# Mutating a two-helix minibinder against MraZ

MraZ is a bacterial transcriptional regulator. The site considered here combines a mostly hydrophobic helical surface with flanking loops rich in charged residues. Every structure and outcome below was computed rather than measured, so all statements about binding are predictions.

Target sequence: MFLGRFTHAIDDKGRLAIPARFREAFRGQGVLTRGIDRCLTLYPMDSWQPLAEKVSSLSISDPDARAFRRMVFAEATVVEFDRQGRILLPPELRAYAGLEREAIVVGVHSYVEIWSPENWAAQAELLAAEGPSIAQRLATLI

Starting binder, 70 residues: SDREALRQFIELYIIMYKRWARDAQERADRAADADDDDDDAAARALAYRYANREYLRGTRTLKRLLRKYQ

Here is the predicted structure of the unmutated complex.
Amino acid sequence: MFLGRFTHAIDDKGRLAIPARFREAFRGQGVLTRGIDRCLTLYPMDSWQPLAEKVSSLSISDPDARAFRRMVFAEATVVEFDRQGRILLPPELRAYAGLEREAIVVGVHSYVEIWSPENWAAQAELLAAEGPSIAQRLATLI
Amino acid sequence: SDREALRQFIELYIIMYKRWARDAQERADRAADADDDDDDAAARALAYRYANREYLRGTRTLKRLLRKYQ
Repeated sequence: MFLGRFTHAIDDKGRLAIPARFREAFRGQGVLTRGIDRCLTLYPMDSWQPLAEKVSSLSISDPDARAFRRMVFAEATVVEFDRQGRILLPPELRAYAGLEREAIVVGVHSYVEIWSPENWAAQAELLAAEGPSIAQRLATLI
Repeated sequence: SDREALRQFIELYIIMYKRWARDAQERADRAADADDDDDDAAARALAYRYANREYLRGTRTLKRLLRKYQ
């Protein structure tokens, strides 16, 4: 379970240290993808594998299913943690998320998100404006 | 259920592709309005319009797939 928010630097080679309290769940590697918002999503292999299996179960004879497999798997990359607990962020993923010198690393229960400070601030502003309305709508579902 | 989880994952990708299409359109619009000192602006605008069309095509593919797993 991943909780909390941490600010870490991205070094000149594009490496980002993952907070120490998150590292054991990854067991030295994770799957890095584009997030729905302008952020990155880092999955432990245990969380990624069931999703990958469901997508892989789609009929290979269906062209729409083949296209979906490509959408999911071609955009995901395995990243390995070095001895300092850092992962290398590929340049194209850094560009997508607007990552330069700093990242906000956020625990989101079953996965981790990696945000630029600018994009995180914009998202936090949306939450302040919409949060009571969202909470009210969610309360009717529970 | 596994079927419901798969539908939700496809729905997530529909949302992502729609957002990426909107972003590509906005970037194309900004590139089209760029100052004359930006030599690559026309090429970027064309590239972003192409990306927009490809993301919209992907959205249609995903919607077809979703209907098969309703």

The target's L51, V55, L58, F68, M71 and V72 formed the hydrophobic surface, bordered by K54, D62, D64 and E75. Nearby lay the stretch from R34 to R38. The binder's first helix ran across both regions, while its second lay against target D64, A65, F68 and M71. Each trial mutated the incumbent, the best design up to that point, and was compared with it.

## Trial 1: A5→E + W20→R

A5→E + W20→R, both in the first helix, was superior to the starting design by the score. Binder A5 had only rested against target K54, whereas glutamate added a salt bridge. At position 20, tryptophan had packed against target R34 and Y96 and hydrogen-bonded to Y96. Arginine exchanged those contacts for a salt bridge to target E75, despite lying near the positive R34. Either new charge pair may have helped, and both mutations were carried forward.

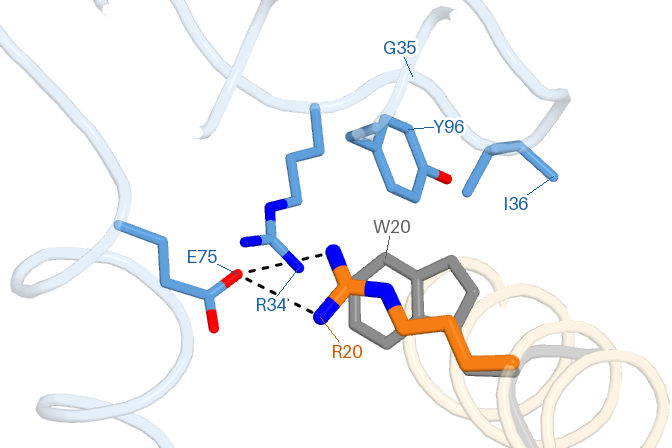
W20→R near target R34, E75 and Y96, with the old side chain gray, the new one orange and target residues blue. The close-ups each come from a single predicted structure, whose polar contacts are dashed; only those that persist from model to model count as bonds in the text.

## Trial 2: I15→M + R20→Y

I15→M + R20→Y brought a predicted loss. Binder I15 had only grazed target I36, and methionine found no steady contact. Tyrosine at 20 lay against target Y96 but could not keep the E75 salt bridge, which may have been worth more than the new packing. The incumbent stayed.

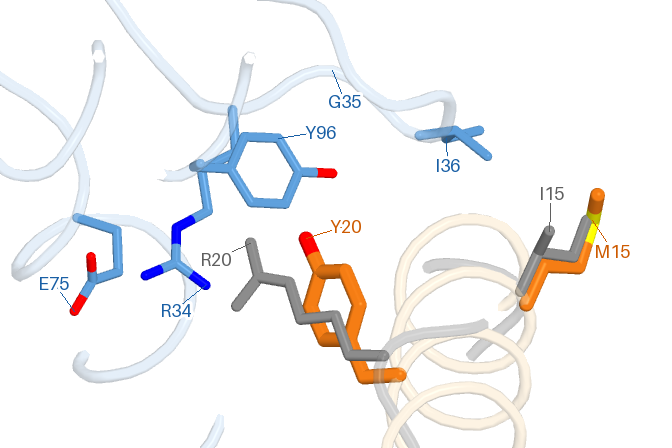
R20→Y and I15→M, with target R34, I36, E75 and Y96.

## Trial 3: E5→L + F9→P + G58→E + L62→I

The combination E5→L + F9→P + G58→E + L62→I was inferior by the score and was dropped. Leucine at 5 gave up the salt bridge to target K54, as did binder D2. Proline at 9 touched target L51, K54 and V55 but missed F68 and V72, which phenylalanine had reached. In the second helix, E58 gained packing against target M71, and I62 kept leucine's partners, F68 and M71. The lost charge pairs and proline's tendency to distort a helix were both plausible causes.

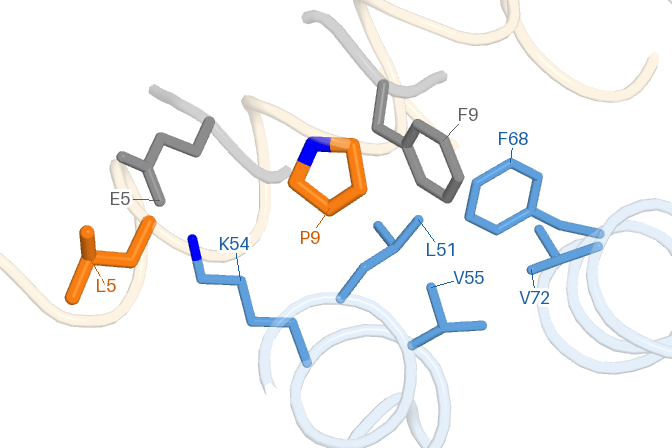
F9→P and E5→L, with target L51, K54, V55, F68 and V72.

## Trial 4: M16→F + R64→Q

M16→F + R64→Q produced a large predicted loss. Phenylalanine at 16 kept methionine's contact with target I36 and added R34, while glutamine at 64 lost the salt bridge to target D64 and hardly reached it. A rigid ring may have suited the edge of the target loop poorly, though its effect could not be separated from that of the lost charge. Neither was kept.

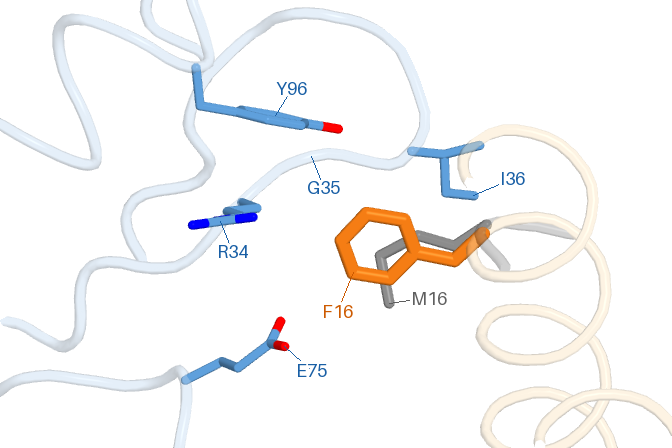
M16→F, with target R34, G35, I36, E75 and Y96.

## Trial 5: L6→Q + L65→S

With L6→Q + L65→S, the design was far inferior by the score. It could not be placed reliably on the target. In the incumbent, which stood, L6 lay against target K54, V55 and L58, and L65 against D64, A65 and F68. Making both leucines polar probably removed hydrophobic support from both helices at once.

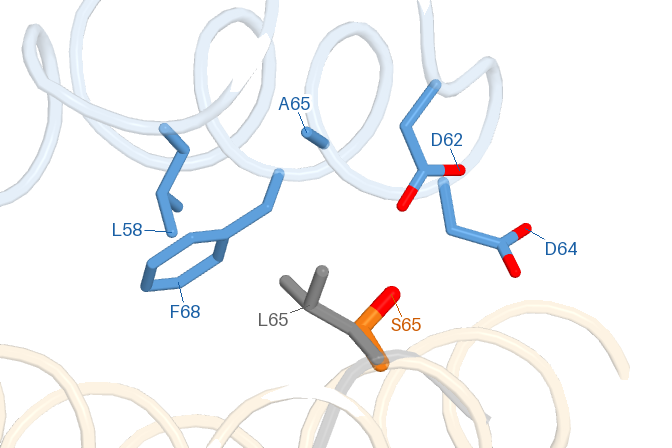
L65→S, laid onto the earlier design's pose, with target L58, D62, D64, A65 and F68.

## Trial 6: L6→F + Y17→F

L6→F + Y17→F gave a predicted loss and was set aside. Phenylalanine at 6 kept leucine's partners and also reached target F68, while F17 met target M71 as tyrosine had. Binder E5 no longer packed against K54, but otherwise the contacts offered little explanation. A larger hydrophobic side chain with more neighbors was no guarantee of a better design.

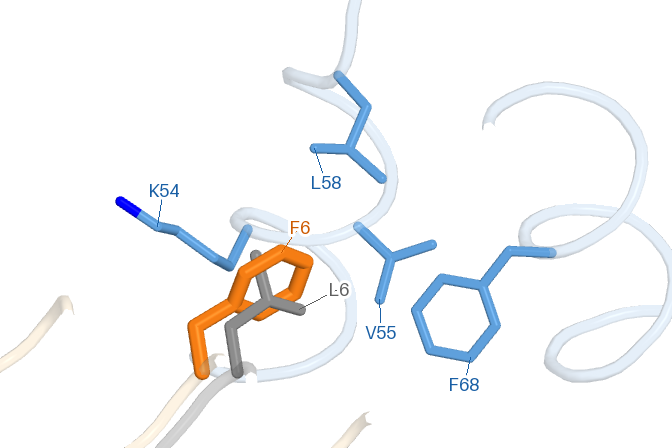
L6→F, with target K54, V55, L58 and F68.

## Trial 7: L6→H + R64→A

For L6→H + R64→A, the predicted loss was large. Histidine at 6 hydrogen-bonded to target S57 and the K54 backbone, but lost leucine's contact with V55. Alanine at 64 could form no salt bridge to target D64, and binder D2 lost its hold on K54. The new hydrogen bonds apparently did not make up for the lost packing and charge pairs, and the incumbent remained.

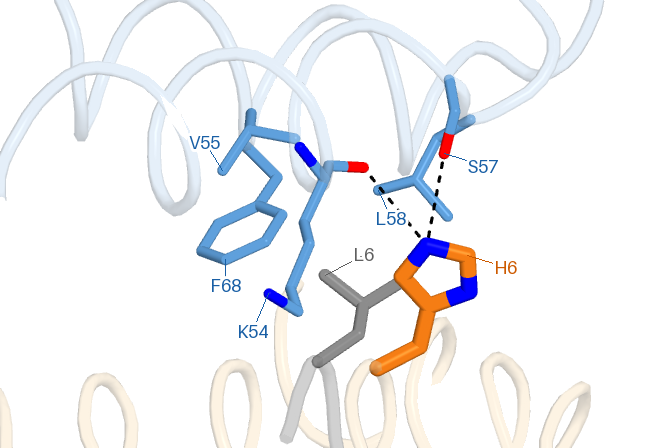
L6→H, with target K54, V55, S57, L58 and F68.

## Trial 8: M16→Q + T59→V

M16→Q + T59→V delivered a predicted gain and became the incumbent. Glutamine still packed against target I36, and its amide added a hydrogen bond to the G35 backbone, although binder D2 lost its salt bridge to K54. Loops often leave backbone groups free for such a partner, making Q16 the likelier contributor. Position 59 had no steady target contact before or after, but an effect of valine within the binder could not be excluded.

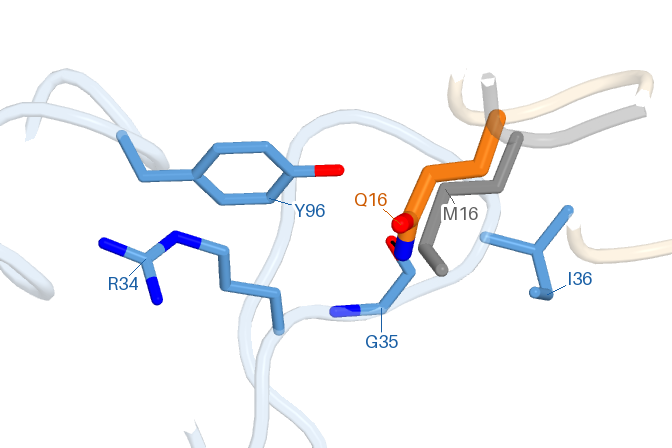
M16→Q, with target R34, G35, I36 and Y96.

## Trial 9: L6→I + I10→F + L12→M + Y69→F

L6→I + I10→F + L12→M + Y69→F proved far inferior by the score, and none was retained. Isoleucine at 6 touched target K54 instead of V55 and L58, while F10 reached L58 as well as F68. M12 stayed on target I36, and F69 on L58. Binder Y13 also lost contact with target M71. All four new side chains were hydrophobic, which suggested a problem of shape.

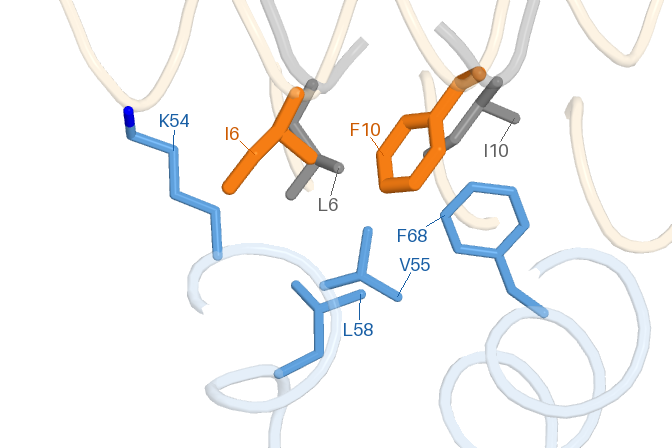
L6→I and I10→F, with target K54, V55, L58 and F68.

## Trial 10: R64→K + K68→Y

R64→K + K68→Y, both in the second helix, led to a predicted loss. Lysine at 64 preserved the packing and salt bridge with target D64. Tyrosine at 68 had no steady partner, whereas lysine there had paired with both target D62 and D64. Removing that positive charge from an acidic patch was the likelier cause, and the incumbent was unchanged.

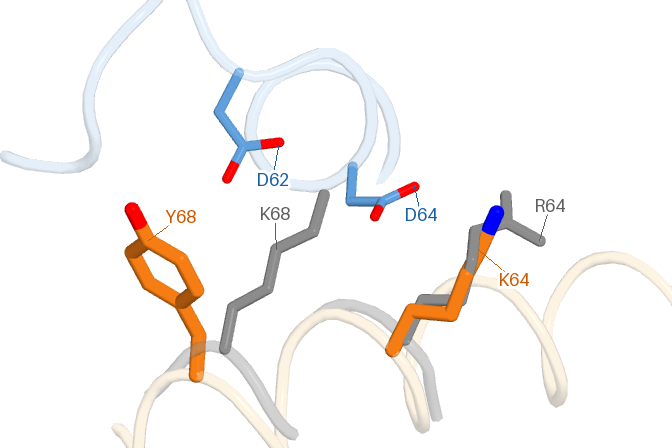
R64→K and K68→Y, with target D62 and D64.

## Trial 11: F9→L + I10→M + Y13→L + R64→N

F9→L + I10→M + Y13→L + R64→N came out about level by the score and was not adopted. L9, M10 and L13 all met target F68, but contacts with L51, V55, M71 and V72 at these positions disappeared. N64 touched target D64 without a salt bridge. New contacts, from binder L6 to K54 and Q16 to Y96, may have compensated. Neither aromatic ring, nor the charge at 64, appeared indispensable.

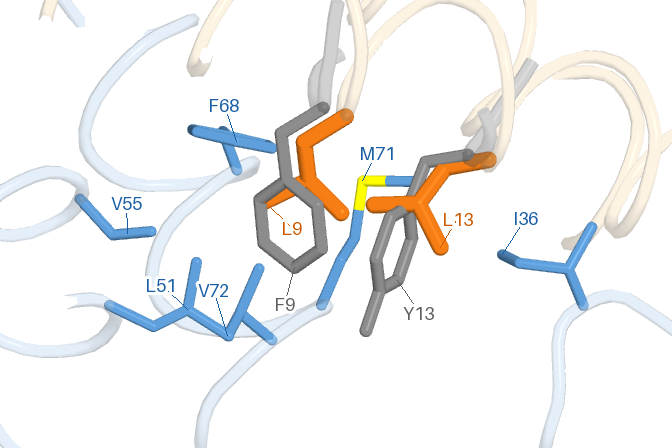
F9→L and Y13→L, with target L51, V55, F68, M71 and V72.

## Trial 12: I15→L + T61→I

I15→L + T61→I made no appreciable predicted difference, so the incumbent stayed. Position 15 remained at the fringe of target I36. Isoleucine at 61 extended threonine's contact with target D64 to A67, a small nonpolar addition that brought no evident benefit in this pairing.

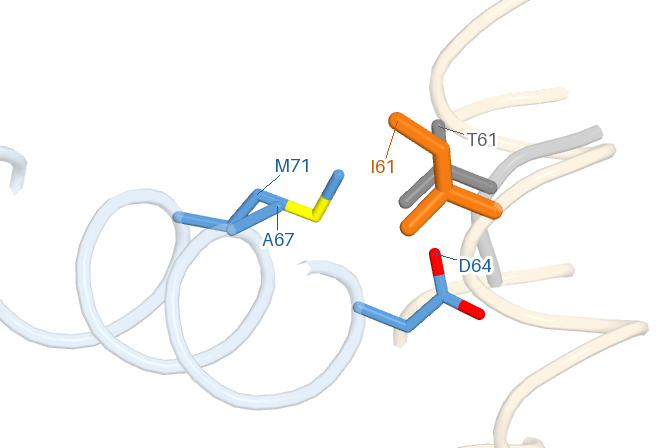
T61→I, with target D64, A67 and M71.

## Trial 13: E5→R + R19→S

The score placed E5→R + R19→S as inferior to the incumbent. Binder E5 had paired with target K54, and R19 had hydrogen-bonded to the I36 backbone. Neither replacement made steady contact, presumably because arginine carried the same charge as K54 and serine was too short to reach the loop. Both were discarded.

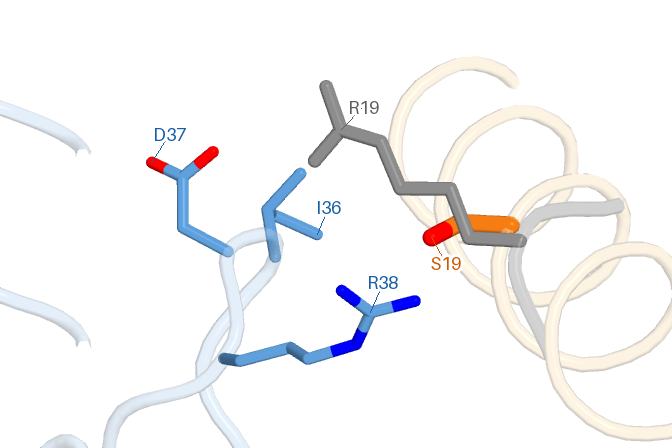
R19→S, with target I36, D37 and R38.

## Trial 14: L6→E + L12→S + Q16→S + T61→G

A large predicted loss followed L6→E + L12→S + Q16→S + T61→G. No dependable binding arrangement emerged, and the incumbent held. Binder L6 had covered target V55 and L58, L12 and Q16 had met I36, and T61 had touched D64. A charge on the hydrophobic surface, shorter side chains at the loop and a helix-weakening glycine could each have contributed.

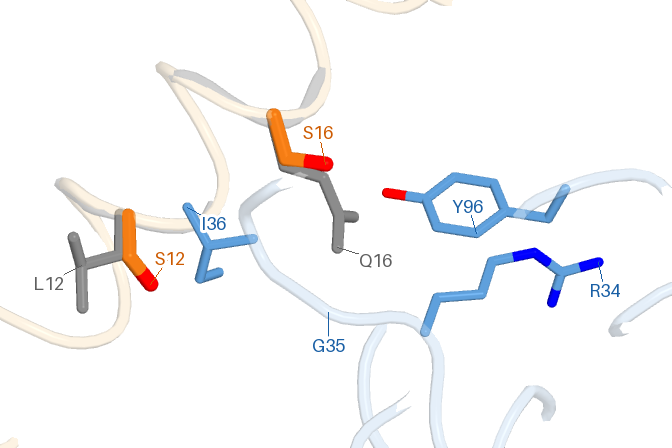
Q16→S and L12→S, laid onto the earlier design's pose, with target R34, G35, I36 and Y96.

## Trial 15: L12→M + R64→D

L12→M + R64→D was inferior by the score and went no further. Methionine kept leucine's contact with target I36. Aspartate at binder position 64 replaced the salt bridge with a like charge beside the target's own D64, making repulsion the more obvious explanation.

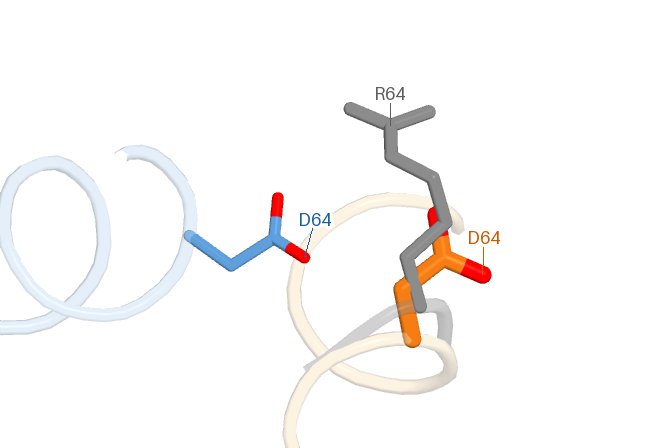
R64→D on the binder, with target D64.

## Trial 16: F9→Y + R20→W

F9→Y + R20→W left the score essentially unchanged and did not displace the incumbent. Tyrosine at 9 left target V55, F68 and V72 and lay against P50, L51 and K54. Tryptophan at 20 lost the E75 salt bridge but packed against target R34 and hydrogen-bonded to Y96 and the G35 backbone. Meanwhile, binder Q16 and R19 lost their hydrogen bonds to the target backbone. One set of contacts seemed to have been traded for another of similar value.

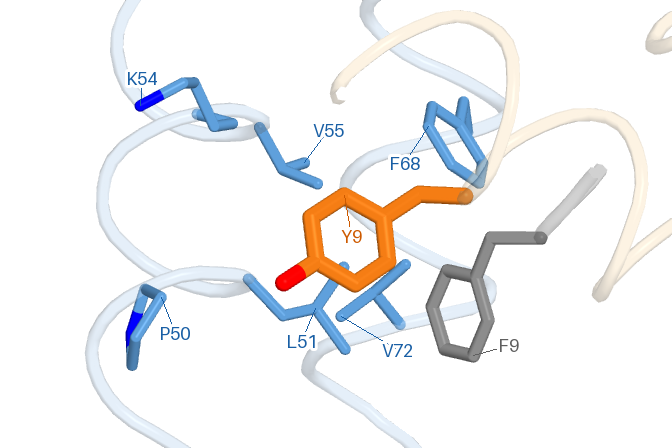
F9→Y, with target P50, L51, K54, V55, F68 and V72.

## Trial 17: Y13→G + R64→T

Y13→G + R64→T was far inferior by the score. Its position on the target was uncertain, and it was discarded. Binder Y13 had covered target F68, M71 and V72, and R64 had paired with D64. Since leucine at 13 and an uncharged residue at 64 were tolerated in trial 11, glycine was the stronger suspect, removing central packing and probably loosening the helix.

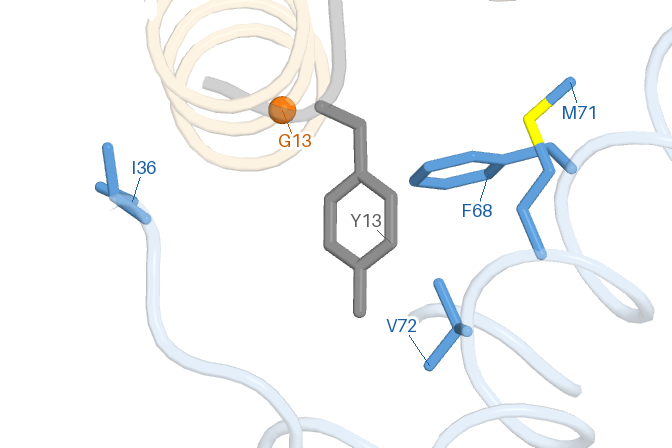
Y13→G, with target I36, F68, M71 and V72.

## Trial 18: F9→I + L46→A + T61→I + Y69→V

F9→I + L46→A + T61→I + Y69→V yielded a predicted gain, and all four were kept. Isoleucine at 9 only brushed target L51, K54, V55 and F68, where phenylalanine had packed against L51, V55, F68 and V72. V69 likewise made lighter contact with target L58, and position 46 had no steady target contact in either form. I61 again added target A67, as it had without evident benefit in trial 12. The contacts did not explain the gain, and no single mutation could be credited.

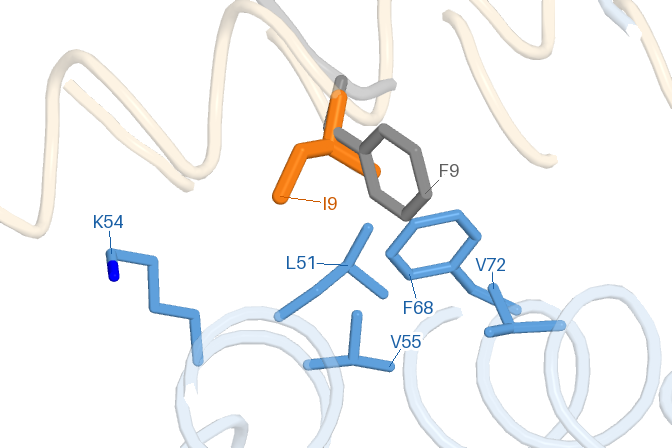
F9→I, with target L51, K54, V55, F68 and V72.

## The resulting design

The design from trial 18 was the best overall, far superior to the start by the score and with a confidently predicted interface. It carried A5→E + F9→I + M16→Q + W20→R + L46→A + T59→V + T61→I + Y69→V.

Final sequence: SDREELRQIIELYIIQYKRRARDAQERADRAADADDDDDDAAARAAAYRYANREYLRGVRILKRLLRKVQ

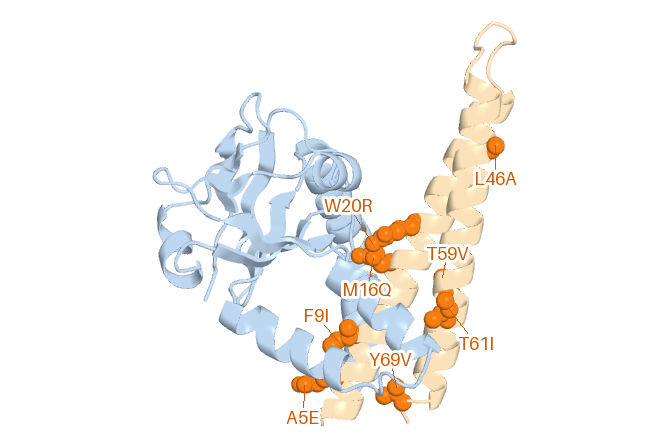
The whole final complex, with the target pale blue, the binder pale orange and side chains that differ from the start as orange spheres.

## What the predictions favored against MraZ

The predictions favored hydrophobic cover around target F68, supplied by binder I10, Y13, L62 and L65, with Y17 on target M71 and L6 on L58. Every variant that replaced L6 lost ground, even with another hydrophobic residue, though each also carried other mutations. Position 9 was more permissive and did not need an aromatic ring.

At the target loop, the favored arrangement was leucine at 12 against I36, with long polar side chains, Q16 and R19, hydrogen-bonding to the backbone. Around the edges, opposite charges were preferred: binder E5 for target K54, R20 for E75, D23 for R38, and R64 and K68 for the D62/D64 patch. Asparagine at 64 and tryptophan at 20 were each tolerated in one combination.

Because mutations always came in groups, the warnings remained inferences. The predictions argued against polar residues at 6 and 65, proline or glycine in the contacting helices, phenylalanine at 16, short side chains facing the loop, loss of the charge at 68, and like charges opposite target K54 or D64.